# Reshaping a minibinder for a helix-turn-helix protein

The target was a helix-turn-helix domain protein from the Leptolyngbya group of cyanobacteria. The site lay toward its C-terminal end, across helices and neighboring loops.

Target sequence: MAYPMNLPVSASTFAEWLHFQRHKKGIRQKELAKALNISHKTVSAWETGYSIPKLNPEQTKILCEMLECSFEELAEAFAQSQAIERVAS

Starting binder, 69 residues: SSSEEEEIEAKVREIEERAEEYMKKGSGKAREFAKKAVRLLRKFAKRGQWNVVLFLLNVLESLLNSSAQ

Backbone model:
């Protein structure tokens, strides 16, 4: 049995936040990818921490709508990220 | 390391300037989005939280480039 989910973790990365929010809302990676008009591989890379999203304003709006979060909440999730600053580099 | 931060700060100033010009001409929804994004950009840049700053810079630049001319 895994440790209780309420244990402290340094798990404040955007990747972990996105994974949690998506699962909490019952959204599949393929559904998110389709809504954002990007590949499923890209969404997977976000959730594994290998890339940081590069979104235009429309994609950002859609992401917030699907995850039922504010733009501020999305930005705060990125602010807490410690994993990767720029994937394209 | 401080050289990369200086480059990001310079980009922030550039994007802020372009966004302010855009907001003079922008439509209601797009202008309000730009205003919110600039406010967050300034907040996080002041704190030195560069990963969210880079995210916001990309969103704002995409908006500004799509509004070319």
């Amino acid at each position: 049995m895994a440790y209780p989910m309420n244990l402290p973790v340094s798990a404040s990365t955007f990747a972990e936040w996105l994974h949690f929010q998506r699962h909490k809302k019952g959204i599949r990676q393929k559904e998110l990818a389709k809504a954002l008009n990007i590949s499923h591989k890209t969404v997977s890379a976000w959730e594994t921490g290998y890339s940081i999203p590069k979104l235009n304003p429309e994609q950002t709006k859609i992401l917030c709508e699907m995850l039922e979060c504010s733009f501020e909440e999305l930005a705060e999730a990125f602010a807490q990220s410690q994993a990767i600053e720029r994937v394209a580099s | 390391s401080s050289s990369e931060e200086e480059e990001i700060e310079a980009k922030v100033r550039e994007i802020e300037e372009r966004a302010e010009e855009y907001m003079k001409k922008g439509s209601g929804k797009a202008r309000e989005f730009a205003k919110k994004a600039v406010r967050l950009l300034r907040k996080f840049a002041k704190r030195g939280q560069w990963n969210v700053v880079l995210f916001l810079l990309n969103v704002l630049e995409s908006l500004l480039n799509s509004s070319a001319q």

Every structure and binding outcome here was a prediction from modeled complexes, not a measurement. At each step, a script made swaps in the template, the best binder so far. The swapped residues are always the binder's, and their contact partners the target's.

## Step 1: F44Y, V52A and N58D

F44 rested on target E76 and A79, and V52 on A75, F78 and A79. N58 touched K54 and hydrogen-bonded to the target's L55 backbone.

Together, the swaps presumably made a better binder, which became the template. Y44's hydroxyl allowed a hydrogen bond to E76, A52 kept F78 and A79, and D58 lost the backbone bond but put negative charge beside K54. Any of these might have helped.

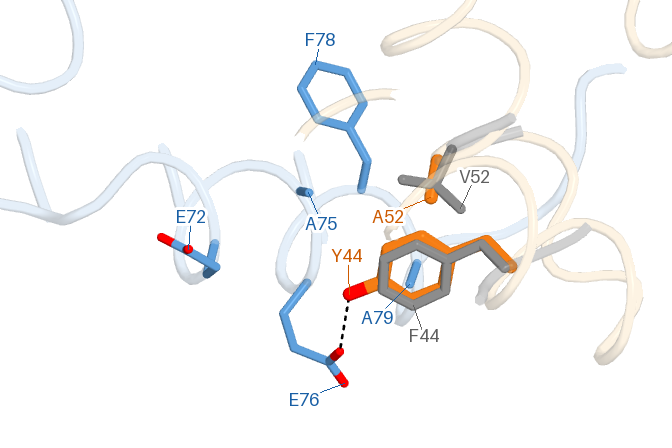
F44Y and V52A near target A75, E76, F78 and A79, with old side chains gray, new ones orange and target residues blue. In every panel, a dashed line is a polar contact in that particular model; the discussion ignores those that don't recur across predictions.

## Step 2: N51D, L54I and L63P

In binder helix 3, N51 touched target Q82, L54 had no stable partner, and L63 grazed P57.

Expected binding fell sharply, and no reliable pose emerged. Proline may have disrupted the helix, though its effect was not isolated.

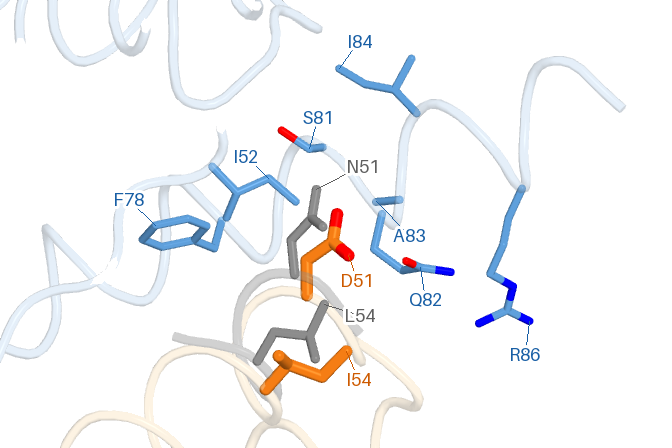
N51D and L54I near target I52, F78, S81 and Q82.

## Step 3: K36R and N51Q

K36 lay against target F71 and formed a salt bridge with E72, while N51 touched Q82.

Predicted affinity climbed, and this became the template. R36 kept both the bridge and F71, while Q51 hydrogen-bonded to S81, perhaps helped by its longer reach.

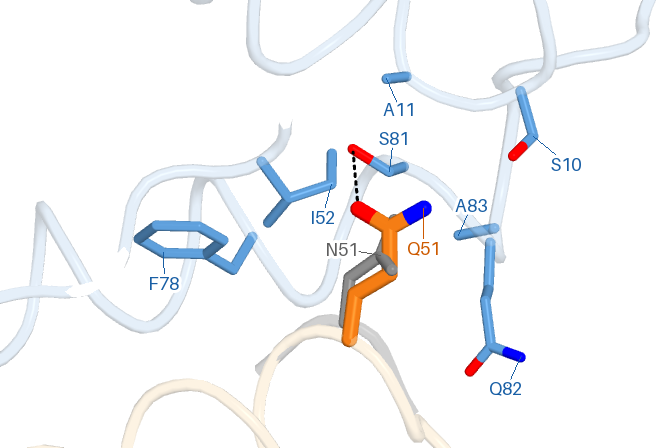
N51Q near target I52, S81 and Q82.

## Step 4: L40E, D58K and L63F

L40 covered target F71 and E72, D58 met K54, and L63 touched P57.

The complex was likely far looser than the template's. The pose shifted, E40 lost F71, K58 only brushed the target, and F63 found no lasting partner. Placing acid beside E72 and lysine near K54 plausibly added repulsion.

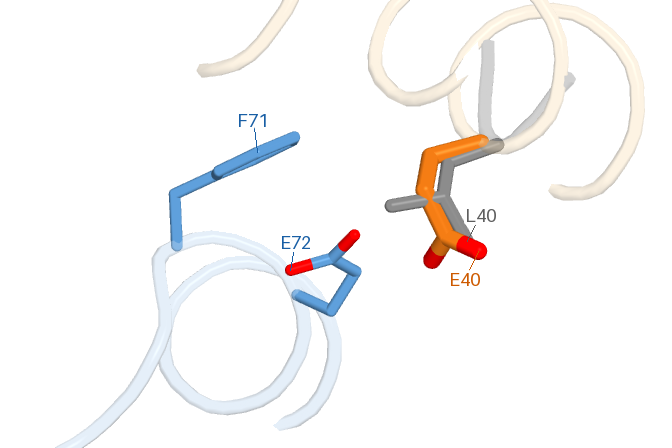
L40E near target F71 and E72, with the old binder laid onto the new pose.

## Step 5: A37W, F55Y and D58Y

A37 sat against target F71, and D58 against K54. Binder F55 nestled among target L55, F71, L74, A75 and F78.

These swaps greatly weakened modeled binding, leaving no dependable pose. Three larger side chains may have overcrowded the interface.

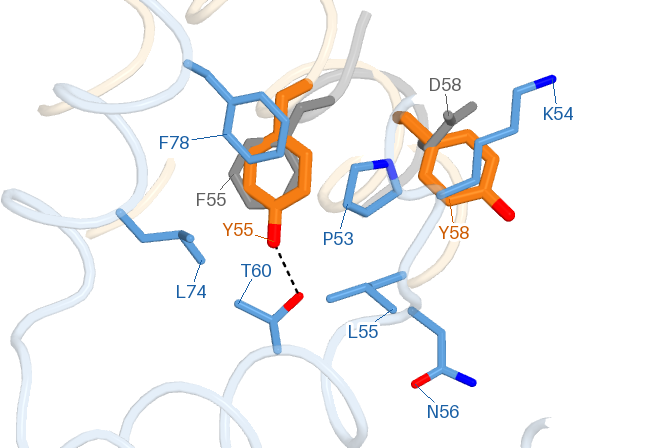
F55Y and D58Y near target K54, L55, L74 and F78.

## Step 6: F33M, Q51E and V59I

F33 spanned target P57 and F71, Q51 hydrogen-bonded to S81, and V59 touched P57.

Predicted binding weakened. The pose moved, M33 and I59 both reached T60, and E51 kept the S81 bond. The contacts offered no clear explanation for the loss.

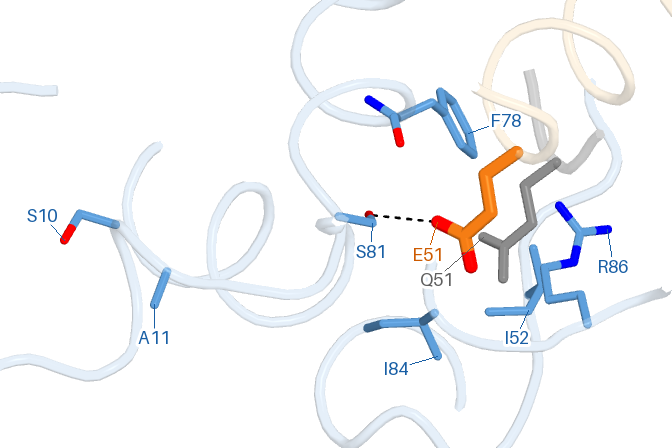
Q51E near target I52, F78 and S81.

## Step 7: R36A and F55Y

R36 paired with target E72 and touched F71, while F55 occupied the hydrophobic pocket.

The result was presumably far inferior to the template. A36 could not form the salt bridge, and Y55 hydrogen-bonded to T60 but lost L74 and A75. The new bond apparently failed to repay those losses.

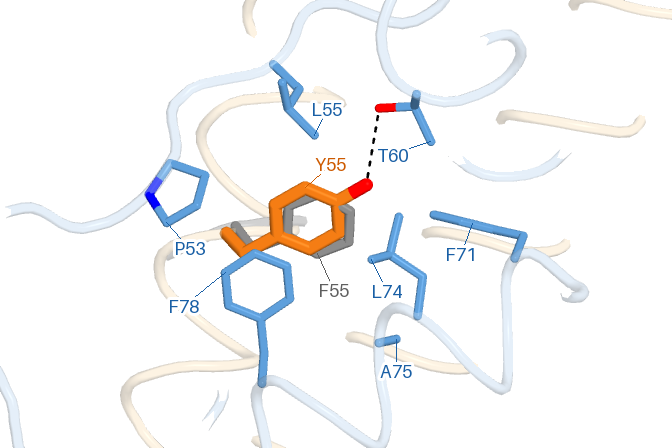
F55Y among target L55, T60, F71, L74, A75 and F78.

## Step 8: R36E and L56I

R36 supplied the positive charge opposite target E72, and both it and binder L56 touched F71.

Binding was expected to drop steeply. E36 put two negative charges close together, probably turning attraction into repulsion, while I56 traded F71 for A75.

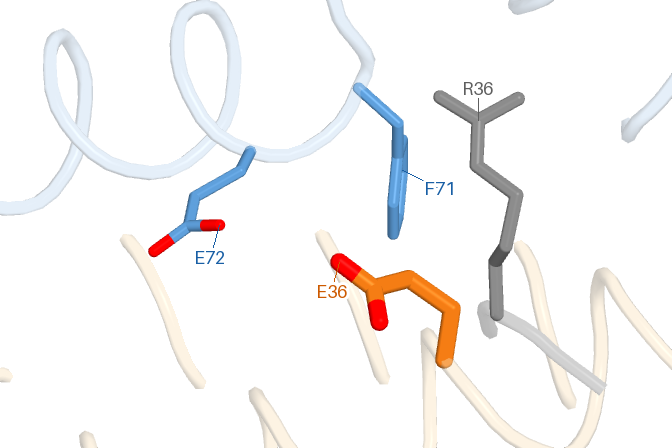
R36E beside target F71 and E72.

## Step 9: F33S and R36H

F33 and R36 both leaned on target F71, also engaging P57 and E72, respectively.

Computed affinity slid a long way. S33 had no consistent contact, and H36 only skimmed F71 and E72. Binder K43 picked up a salt bridge to E72, but that seemingly could not offset the lost contacts.

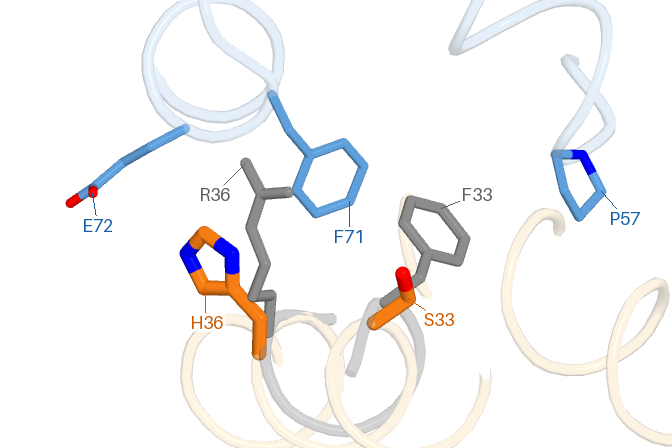
F33S and R36H near target P57, F71 and E72.

## Step 10: A37I and Q49T

A37 touched target F71, and Q49, in a binder loop, touched A79.

This complex was likely looser than the template's. Both new residues kept those partners, but R36 lost F71, suggesting that isoleucine crowded its neighbor.

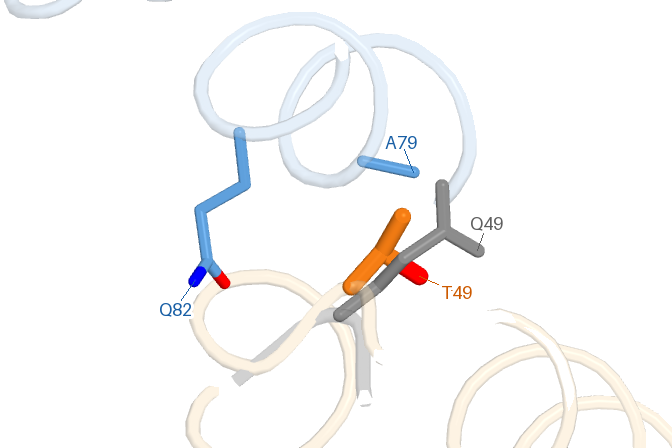
Q49T near target A79 and Q82.

## Step 11: A37M and F55L

A37 and F55 met target F71 from different helices, with F55 also reaching deep into the pocket.

The pair severely weakened predicted binding, and no trustworthy pose remained. Leucine may have underfilled the pocket, or methionine overfilled alanine's space.

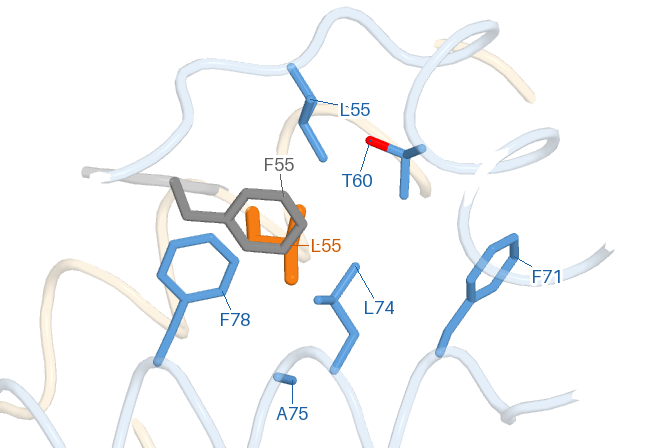
F55L among target L55, F71, L74 and F78.

## Step 12: R36K, G48R and Q51E

R36 bridged to target E72, G48 grazed Q82, and Q51 hydrogen-bonded to S81.

Modeled binding weakened. K36 kept F71 but lacked the salt bridge it had made in the starting design. R48 found no regular partner, and E51 exchanged the S81 bond for contact with target I52. Either lost polar interaction could have mattered.

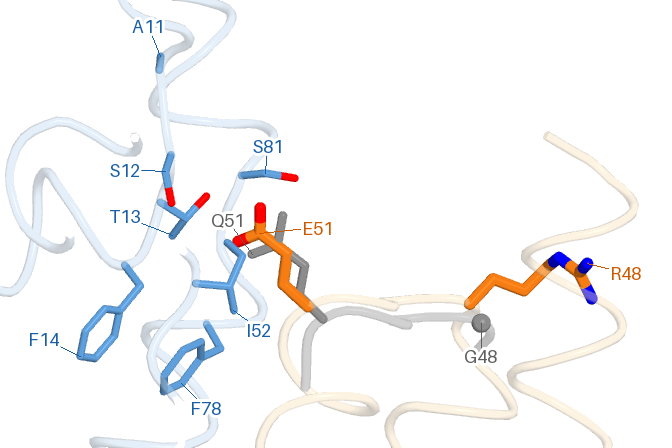
Q51E and G48R near target I52, F78 and S81.

## Step 13: A37T, V59Y and S62L

A37 touched target F71, V59 touched P57, and S62 touched N56.

The variant was presumably much worse than the template. T37 kept F71, Y59 added T60 and F71, and L62 added P57. However, binder F33, R36 and F55 each lost a partner, so the extra bulk may have displaced existing packing.

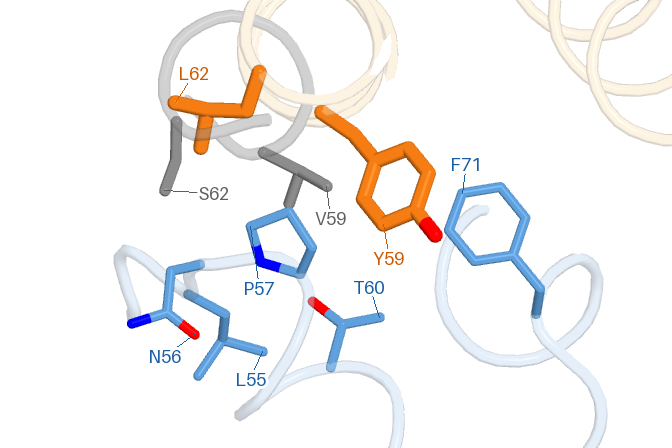
V59Y and S62L near target N56, P57, T60 and F71.

## Step 14: Y44N and F55D

Y44 lay across target A75 and A79 and hydrogen-bonded to E76, while F55 filled the pocket.

Expected binding decreased dramatically, with no credible pose. Both aromatic rings were gone, and burying aspartate among nonpolar residues would probably be costly.

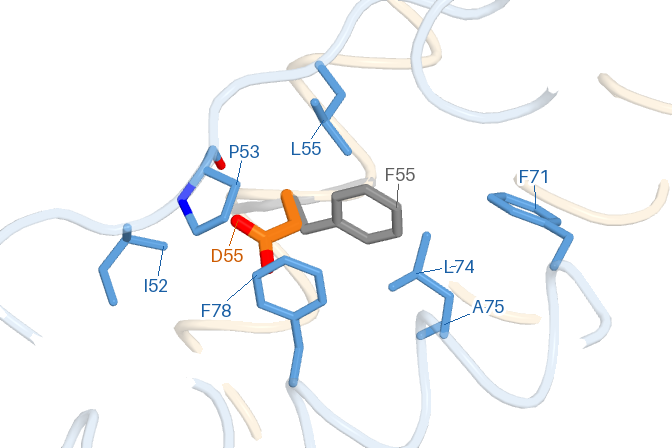
F55D near target L55, F71, L74 and F78, with the variant laid onto the earlier design's pose.

## Step 15: K11R, K35Q and Q49K

K11 and K35 had no persistent target contacts, while Q49 touched A79.

Predicted affinity rose, making this the new template. R11 and Q35 still lacked stable partners, and K49 still touched A79, so the contacts did not explain the gain.

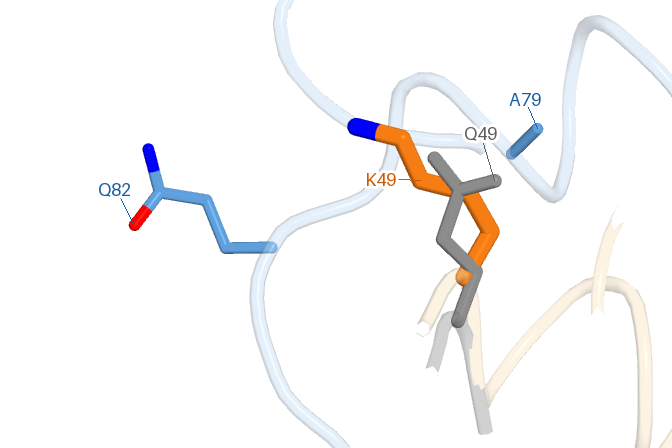
Q49K near target A79 and Q82.

## Step 16: F33Y, F55D and D58N

F33 touched target P57 and F71, F55 sat in the pocket and now also met T60, and D58 touched K54.

The complex was likely much looser, and it adopted a different pose. Y33 added T60 and K61, N58 lost its partner, and D55 ended up by A79 and Q82, consistent with the pocket rejecting a charge.

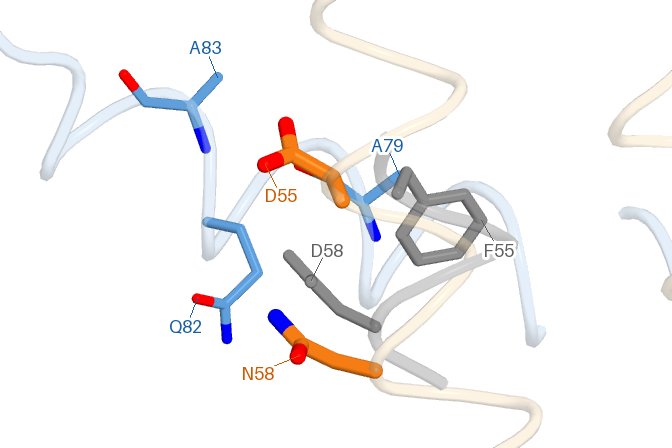
F55D and D58N near target A79, Q82 and A83, with the old binder laid onto the new pose.

## Step 17: A37Y and V59T

A37 rested against target F71, and V59 against P57.

The swaps substantially weakened computed binding. Y37 hydrogen-bonded to T60, and T59 to the target's L55 backbone, but binder F33 lost F71. Tyrosine may have intruded on that ring contact.

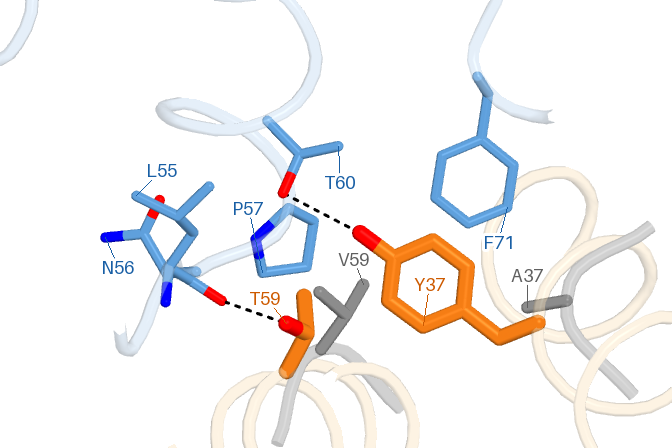
V59T and A37Y near target L55, P57, T60 and F71.

## The final design

The best design came from step 15 and carried F44Y, V52A, N58D, K36R, N51Q, K11R, K35Q and Q49K. It was predicted to bind far better than the start, with a confidently modeled interface.

Final binder: SSSEEEEIEARVREIEERAEEYMKKGSGKAREFAQRAVRLLRKYAKRGKWQAVLFLLDVLESLLNSSAQ

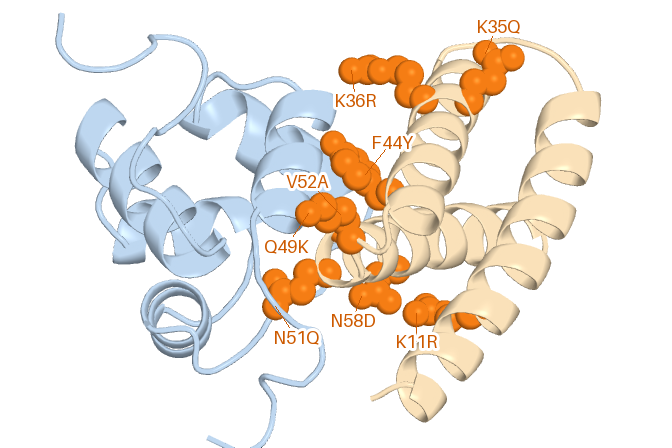
The final complex, with the target pale blue, the binder pale orange and side chains that differ from the start as orange spheres.

## What this target wants

The predictions favored a hydrophobic core, with binder F55 in the pocket formed by target L55, F71, L74, A75 and F78. Binder F33, A37, L40 and L56 surrounded target F71, while V59 and L63 covered P57, and a small A52 met F78 and A79.

Around that core, they favored complementary polar side chains: binder R36 opposite target E72, Y44 by E76, Q51 by S81, and D58 by K54.

They argued against replacing binder F33, F55 or V59, enlarging A37, or placing acids at 36, 40 or 51. Because swaps always came in groups, these preferences remain inferences, but extra contacts repeatedly failed to help when existing packing was lost.